Student: The target is a BsuBI/PstI family type II restriction endonuclease from Nostocaceae: MIEGELKTFSPGGQNVLIEKIINEFAQRFTPEGRLIYIGDTDEKFAHFNELALQDLGVTVDSHGKMPDVIIHYLKNNWLVLIEAVTSHGPINPKRKKELQSLFAEIKIPLVMVTAFLSRKAMVEYLADIAWETDVWIAEDATHLIHFNGEYLLQTYKL

The starting nanobody, numbered sequentially along its chain, is: QVQLVESGGGLVQPGGSLRLSCAASGIISSLSNMGWYRQAPGKQRELVARSSFLGIIEYADSVKGRFTISRDNDKSTVYLQMNSLKPEDTAVYYCNIAELNFESGKWRDSWGQGTQVTVSS

Predicted structure:
Amino acid sequence: MIEGELKTFSPGGQNVLIEKIINEFAQRFTPEGRLIYIGDTDEKFAHFNELALQDLGVTVDSHGKMPDVIIHYLKNNWLVLIEAVTSHGPINPKRKKELQSLFAEIKIPLVMVTAFLSRKAMVEYLADIAWETDVWIAEDATHLIHFNGEYLLQTYKL
Amino acid sequence: QVQLVESGGGLVQPGGSLRLSCAASGIISSLSNMGWYRQAPGKQRELVARSSFLGIIEYADSVKGRFTISRDNDKSTVYLQMNSLKPEDTAVYYCNIAELNFESGKWRDSWGQGTQVTVSS
């Protein structure tokens, strides 16, 4: 059950970010990836979402809240789970665990991304972002911010 | 691709109004952007108004407050209400419908033949 979050949701702003994810993020970081899921409060994509999930053999517990966008990146065989954050929280440690549980039965590695419209929006949630996830900033669309605890100091030429 | 037919263009005096219509030959997916573009002689085609597949509406700065886009999904038709027309609005107006292929994430565009709008005294 996920209730309180719906009141903080700005449909217009989130839809802008979702369009940027499809038109910019997906083209750059998951080229030729299959769109599996687009979150929609009006359920206008429900039939497309159901078919794509079924093709993957994904059995999803209806009690769990789906991420805003799911892309199957075919080249690497990754399932990329993306939260489009405009007025609610990012993929924090609790949400990361929820997403892992939601897709526990599939054999496809998960990649988790929190998307924001701007760095200013991201900074408001900086403390909440889970380690071992990525952040994408739509206004600086060519780069990812890696929340990776495995690396020590390195050069950018690696 | 669907066939698109524009109508409603013509000659009008400054300050006048026109309503453009664009009818599609078939059913248009809900995963579609619908819009109007225009091209004046010697200029590049430019966006006038667009209604995105997620319901986001965009207008060119030059037409904000004067033009209104709307769509009727049941009739596979998109409209452009143009009020307070200026000589600078003179152009060929083109309807565009772009459908998103869910499996590849790629857009497929369909364009109309265009309808002339001329604003002159």

Tutor: All the structures and binding effects here come from computational prediction, not laboratory measurement.

Student: The first trial is G105L in the binder's CDR3, where the glycine backbone hydrogen-bonds to target Q27. What happens?

Tutor: The variant is predicted to bind much more tightly and becomes the working design. Leucine keeps that bond and reaches target G33 and I71, probably covering a nonpolar patch that glycine leaves empty.

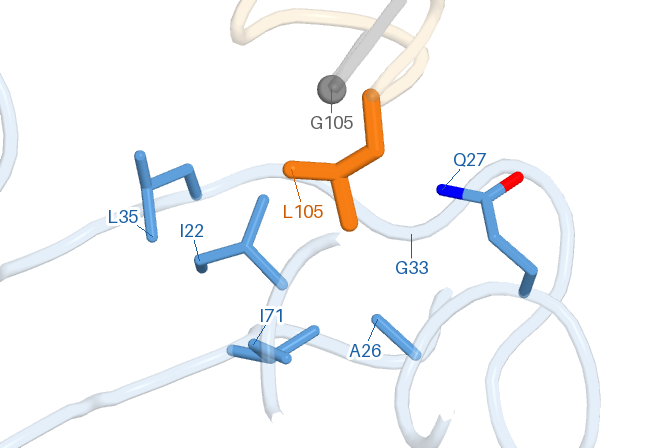
G105L near target Q27, G33 and I71, with the old side chain gray, the new one orange and target residues blue. Throughout, dashed lines are the polar contacts of just the one model drawn; the discussion ignores those that don't recur across predictions.

Student: And E103W? This CDR3 glutamate lies against target R34 and forms a salt bridge with it.

Tutor: Predicted binding is weaker, so E103 stays. Tryptophan still touches R34, but that contact apparently cannot replace the attraction of opposite charges.

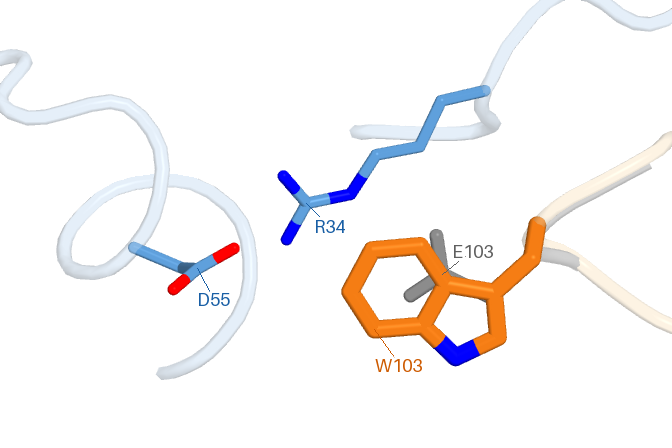
E103W with target R34 and D55.

Student: Next is L31I/I56S/L100I. In CDR1, L31 contacts target F45 and F48; in CDR2, I56 contacts target V16 and E19; in CDR3, L100 grazes target I22 and L35.

Tutor: This is predicted to bind more weakly and is dropped. I31 trades F48 for target I38, S56 hydrogen-bonds to E19 but leaves V16, and I100 remains peripheral. Binder S52 and W107 lose their hydrogen bonds to target E19 and N23. New backbone bonds elsewhere seem not to compensate, though no single change can be blamed.

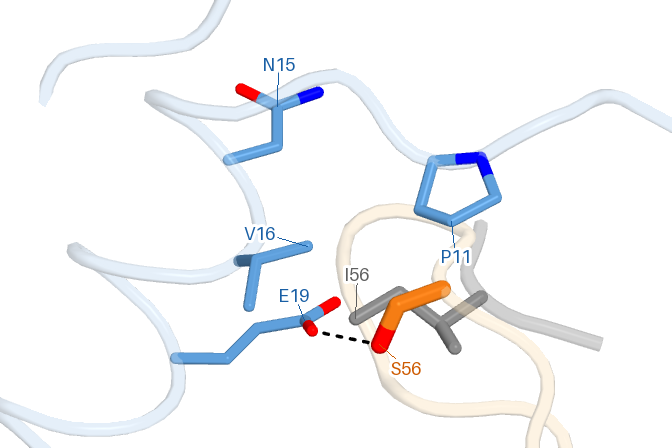
I56S with target N15, V16 and E19.

Student: What about L54W? This CDR2 leucine nestles among target N15, I18, E19, I38 and F45, with backbone hydrogen bonds to N15 and E19.

Tutor: The prediction is much weaker binding, so leucine remains. The binder shifts, position 54 loses F45 and its bond to E19, and binder F53 loses its backbone bond to target K44. Tryptophan is probably too bulky for this hollow.

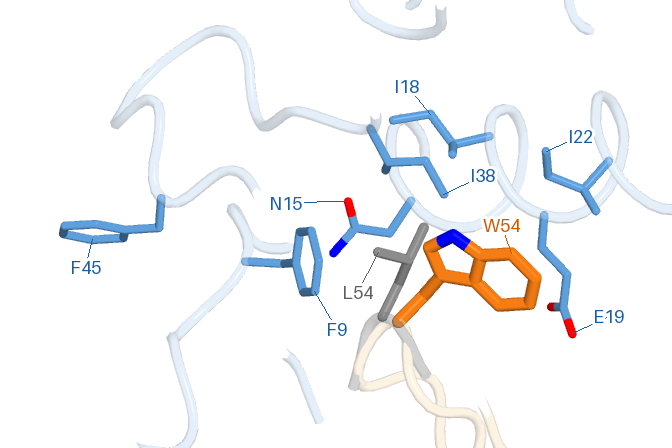
L54W among target N15, I18, E19, I38 and F45.

Student: Then S104P, at a CDR3 serine that only brushes target E32 and G33?

Tutor: Predicted binding is about the same, and the change is not kept. Proline rests on E32 and the pose moves, with binder L105 exchanging its packing against G33 for a backbone hydrogen bond. Gains and losses may cancel.

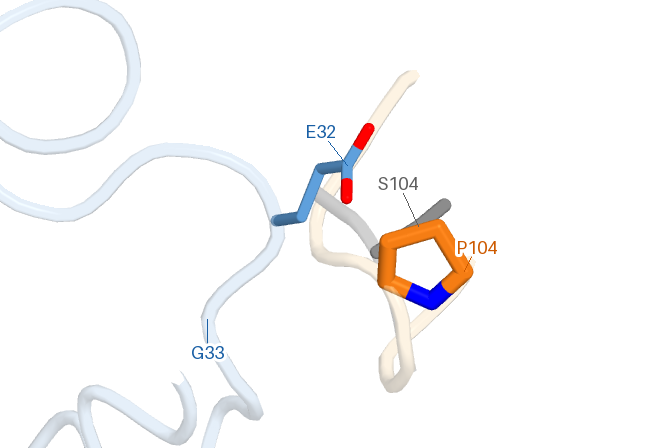
S104P beside target E32 and G33.

Student: How does S52R/F53K/L105M fare? In CDR2, S52 hydrogen-bonds to target E19, while F53 contacts target E19, I22 and I38 and bonds to K44 through its backbone. L105 sits on target G33 and I71.

Tutor: It is predicted to bind far more weakly and is discarded. The complex is too uncertain for contacts to be read. Long, positive side chains may fit this partly nonpolar site poorly despite E19's negative charge, but the changes cannot be separated.

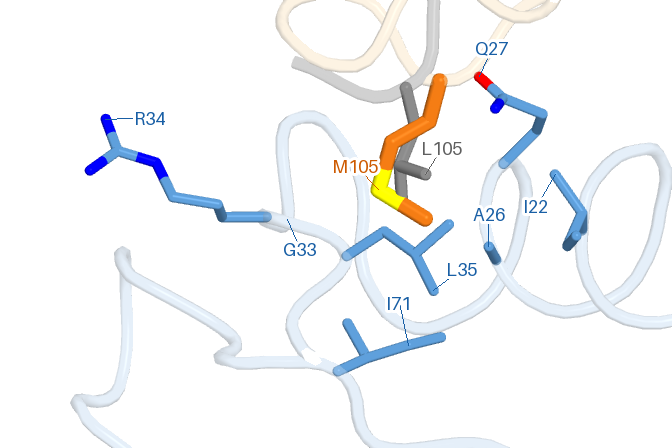
L105M with target Q27, G33 and I71.

Student: What does S104T do to the serine's faint contact with target E32 and G33?

Tutor: Predicted binding is essentially unchanged, and serine stays. Threonine only skims the same residues. Like proline, it suggests a tolerant position at the edge of the interface.

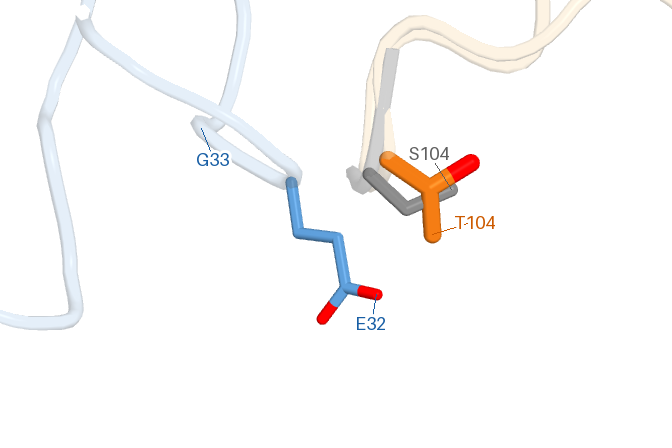
S104T beside target E32 and G33.

Student: Now L54F/I56M. L54 occupies the hollow by target I18, I38 and F45, and I56 lies on target V16 and E19.

Tutor: The pair is predicted to bind more weakly and is set aside. Methionine keeps the isoleucine's partners. Phenylalanine reaches target D40 but loses the backbone bond to target N15, and binder F53 loses its bond to target K44. A rigid ring may strain the loop, although methionine could contribute too.

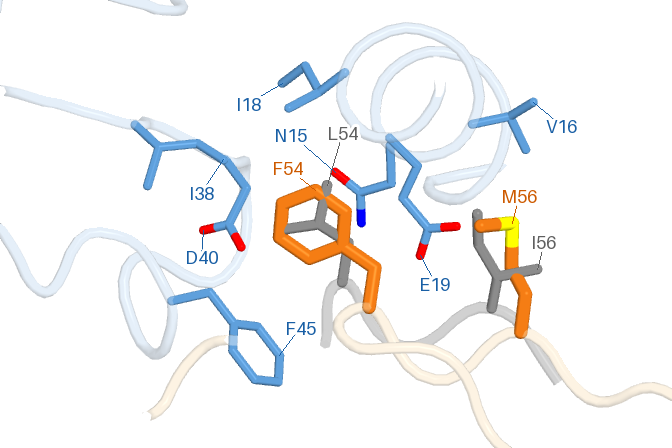
L54F/I56M with target N15, V16, E19, I38 and D40.

Student: And I56S alone, replacing the isoleucine that touches target V16 and E19?

Tutor: Weaker binding is predicted, so isoleucine is retained. Serine hydrogen-bonds to E19, but the V16 contact disappears, as does binder S52's bond to E19. The design seems to give up nonpolar contact merely to swap one hydrogen bond for another.

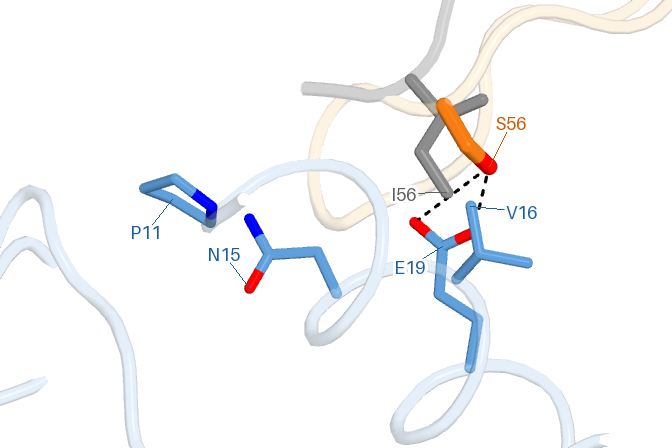
I56S near target V16 and E19.

Student: What about S52D, where the serine hydrogen-bonds to target E19?

Tutor: That is predicted to bind much more weakly and goes no further. Aspartate hardly meets E19, the pose shifts, and binder F53, L54 and I56 all lose interactions with it. Replacing a hydrogen-bond donor with a negative charge probably repels the glutamate and displaces CDR2.

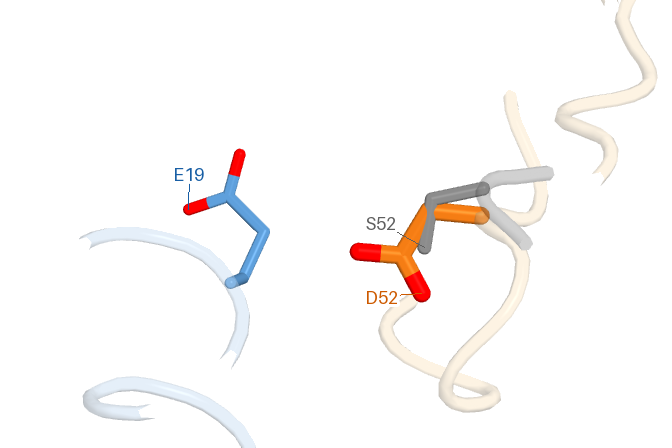
S52D beside target E19.

Student: Next comes S52T/I56L, changing the serine bonded to target E19 and the isoleucine on target V16 and E19.

Tutor: Together they are predicted to bind more tightly, and both enter the working design. Threonine keeps the hydrogen bond and also presses against E19, while leucine holds the old contacts and adds target N15. Preserving the chemistry while refining the shape probably improves the fit to this helix, though either change could be responsible.

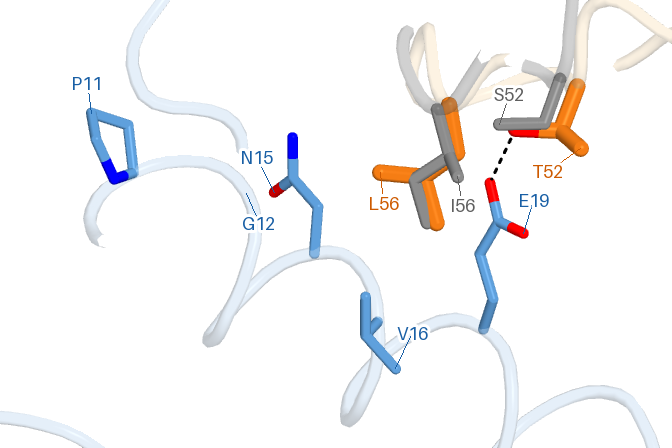
S52T/I56L against target N15, V16 and E19.

Student: And L31F/L54M/S104D? L31 now touches target F45, L54 fills its hollow and bonds to target N15 and E19, and S104 brushes target E32 and G33.

Tutor: Tighter binding is predicted, making this the working design. F31 spreads across target L35, I38, F45 and F48. M54 remains in the hollow but gives up F45 and the backbone bond to E19, and D104 lies against E32. Broader hydrophobic coverage may explain the gain, even with binder E58 now near the like-charged E19, but no change is isolated.

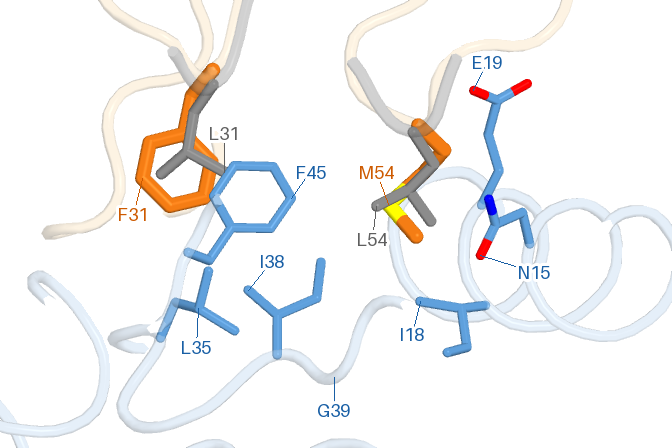
L31F/L54M with target I18, L35, I38 and F45.

Student: What happens with S30V/F53D/M54H? S30 in CDR1 touches target F45. F53 contacts target E19 and I22 and bonds to K44, and M54 contacts target N15, I18, E19 and I38.

Tutor: Predicted binding is far weaker, so none is adopted. No reliable placement of the binder emerges. Plausibly, polar groups suit the hydrophobic surface poorly and aspartate repels E19, but there are no contacts to confirm it.

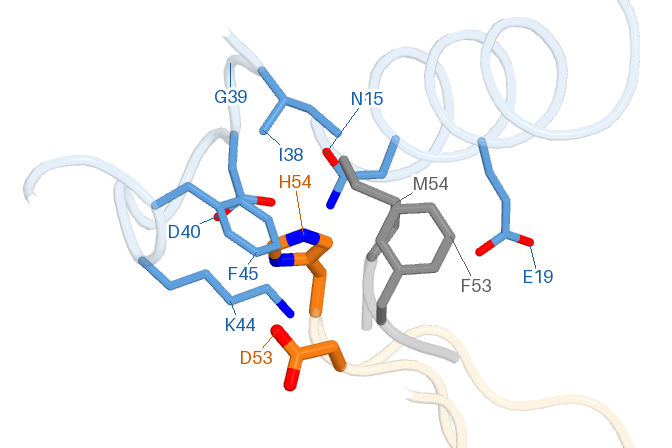
F53D/M54H laid onto the earlier design's pose, near target E19, I38 and K44.

Student: Then S30F/L105R? S30 touches target F45, while L105 contacts target G33 and I71 and bonds to Q27.

Tutor: This variant is predicted to bind much more weakly and is left behind. F30 leaves F45 and only grazes target K44. Arginine hydrogen-bonds to the backbone of target A26, T30 and G33 but loses I71, and binder F102 loses its backbone bond to target L35. The new bonds may not repay the cost of burying a charge, though F30 could also be at fault.

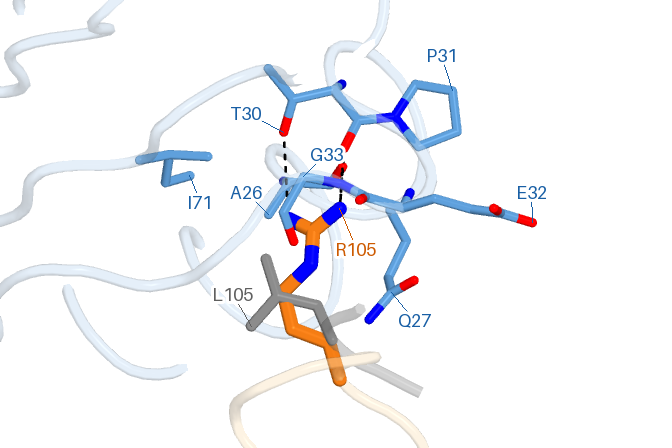
L105R with target A26, T30, G33 and I71.

Student: How about F31L/L56I/F102G? F31 covers target L35, I38, F45 and F48, and L56 touches target N15, V16 and E19. F102 in CDR3 contacts L35 and F48 and pairs its backbone with L35.

Tutor: Predicted binding stays about level, and the working design is unchanged. The pose shifts, L31 moves to target H47, I56 keeps the same partners, and G102 retains only the backbone bond. Binder E103 gains a hydrogen bond to target N49, while binder F53 loses its bond to target K44. The contacts do not explain why removing both rings costs so little.

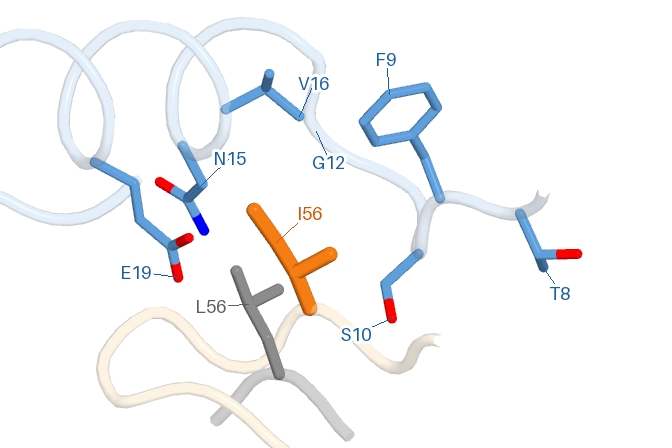
L56I with target N15, V16 and E19.

Student: And S30A/F53D/L100G? S30 meets target F45, F53 contacts target E19, I22 and K44, and L100 just reaches I22.

Tutor: Far weaker binding is predicted, with no dependable pose, and the variant is dropped. Every variant with a charge at binder position 53 fares this way, hinting that it needs a nonpolar side chain, but each carries other changes.

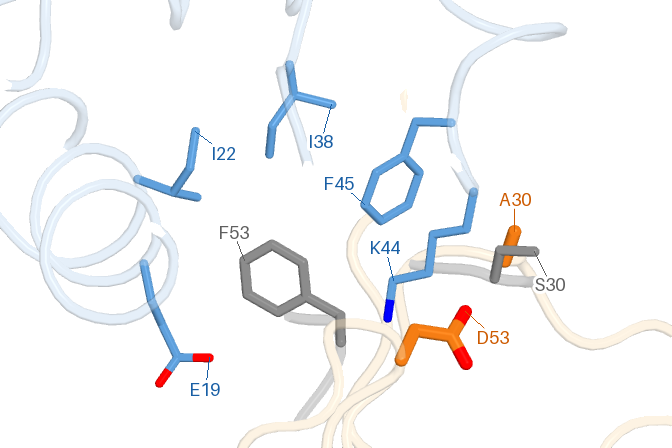
S30A/F53D laid onto the earlier design's pose, near target E19, I22 and F45.

Student: What about F31Y/L105F? F31 spans target L35, I38, F45 and F48, and L105 sits on target G33 and I71.

Tutor: The pair is predicted to bind much more weakly and is not kept. Y31 touches only target K44 and F45, while F105 extends to target I22, A26, R34 and L35. Tyrosine's hydroxyl may be unwelcome in the hydrophobic patch, or the larger residue at 105 may crowd its site. Touching more residues need not mean fitting better.

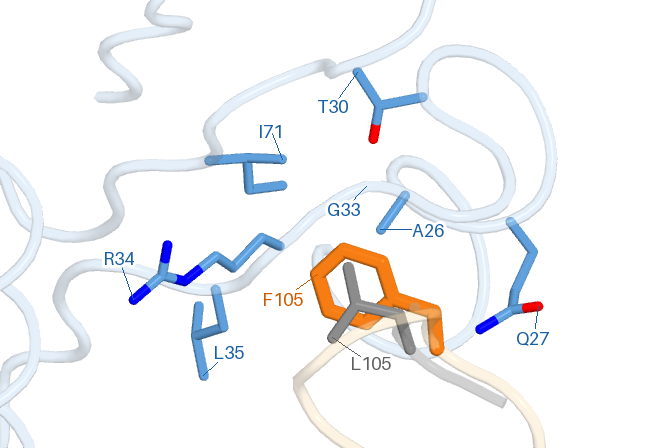
L105F with target A26, G33, R34, L35 and I71.

Student: Which design is best overall?

Tutor: The one carrying L31F/S52T/L54M/I56L/S104D/G105L, which has a confidently modelled interface and is predicted to bind much more tightly than the start: QVQLVESGGGLVQPGGSLRLSCAASGIISSFSNMGWYRQAPGKQRELVARSTFMGLIEYADSVKGRFTISRDNDKSTVYLQMNSLKPEDTAVYYCNIAELNFEDLKWRDSWGQGTQVTVSS

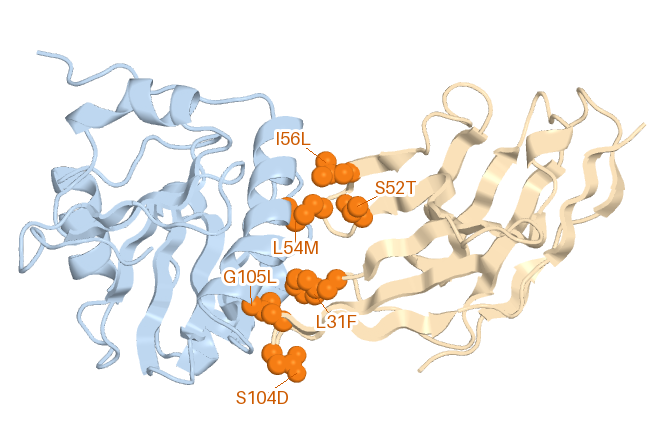
The final complex, with the target pale blue, the binder pale orange and side chains that differ from the start as orange spheres.

Student: So what does this target want from a binder?

Tutor: The predictions favor well-fitted nonpolar side chains around a few polar anchors. The clearest gain is leucine at binder position 105, against target G33 and I71. Along the target helix bearing N15, V16 and E19, they favor a small hydroxyl residue at binder 52, phenylalanine at 53, leucine or methionine at 54, and leucine or isoleucine at 56.

Binder F31 and F102 cover the patch around target L35 and F48, although a shifted pose manages without both rings. Glutamate is preferred to tryptophan at binder 103, near target R34, and position 104 is tolerant. The best design also keeps hydrogen bonds from binder F102 and W107 to target L35 and N23, and a salt bridge from binder K106 to target E32.

The predictions disfavor aspartate at binder 52, tryptophan at 54 and serine at 56. Less certainly, since the evidence comes from combined changes, they argue against charge at 53, tyrosine at 31, and arginine or phenylalanine at 105.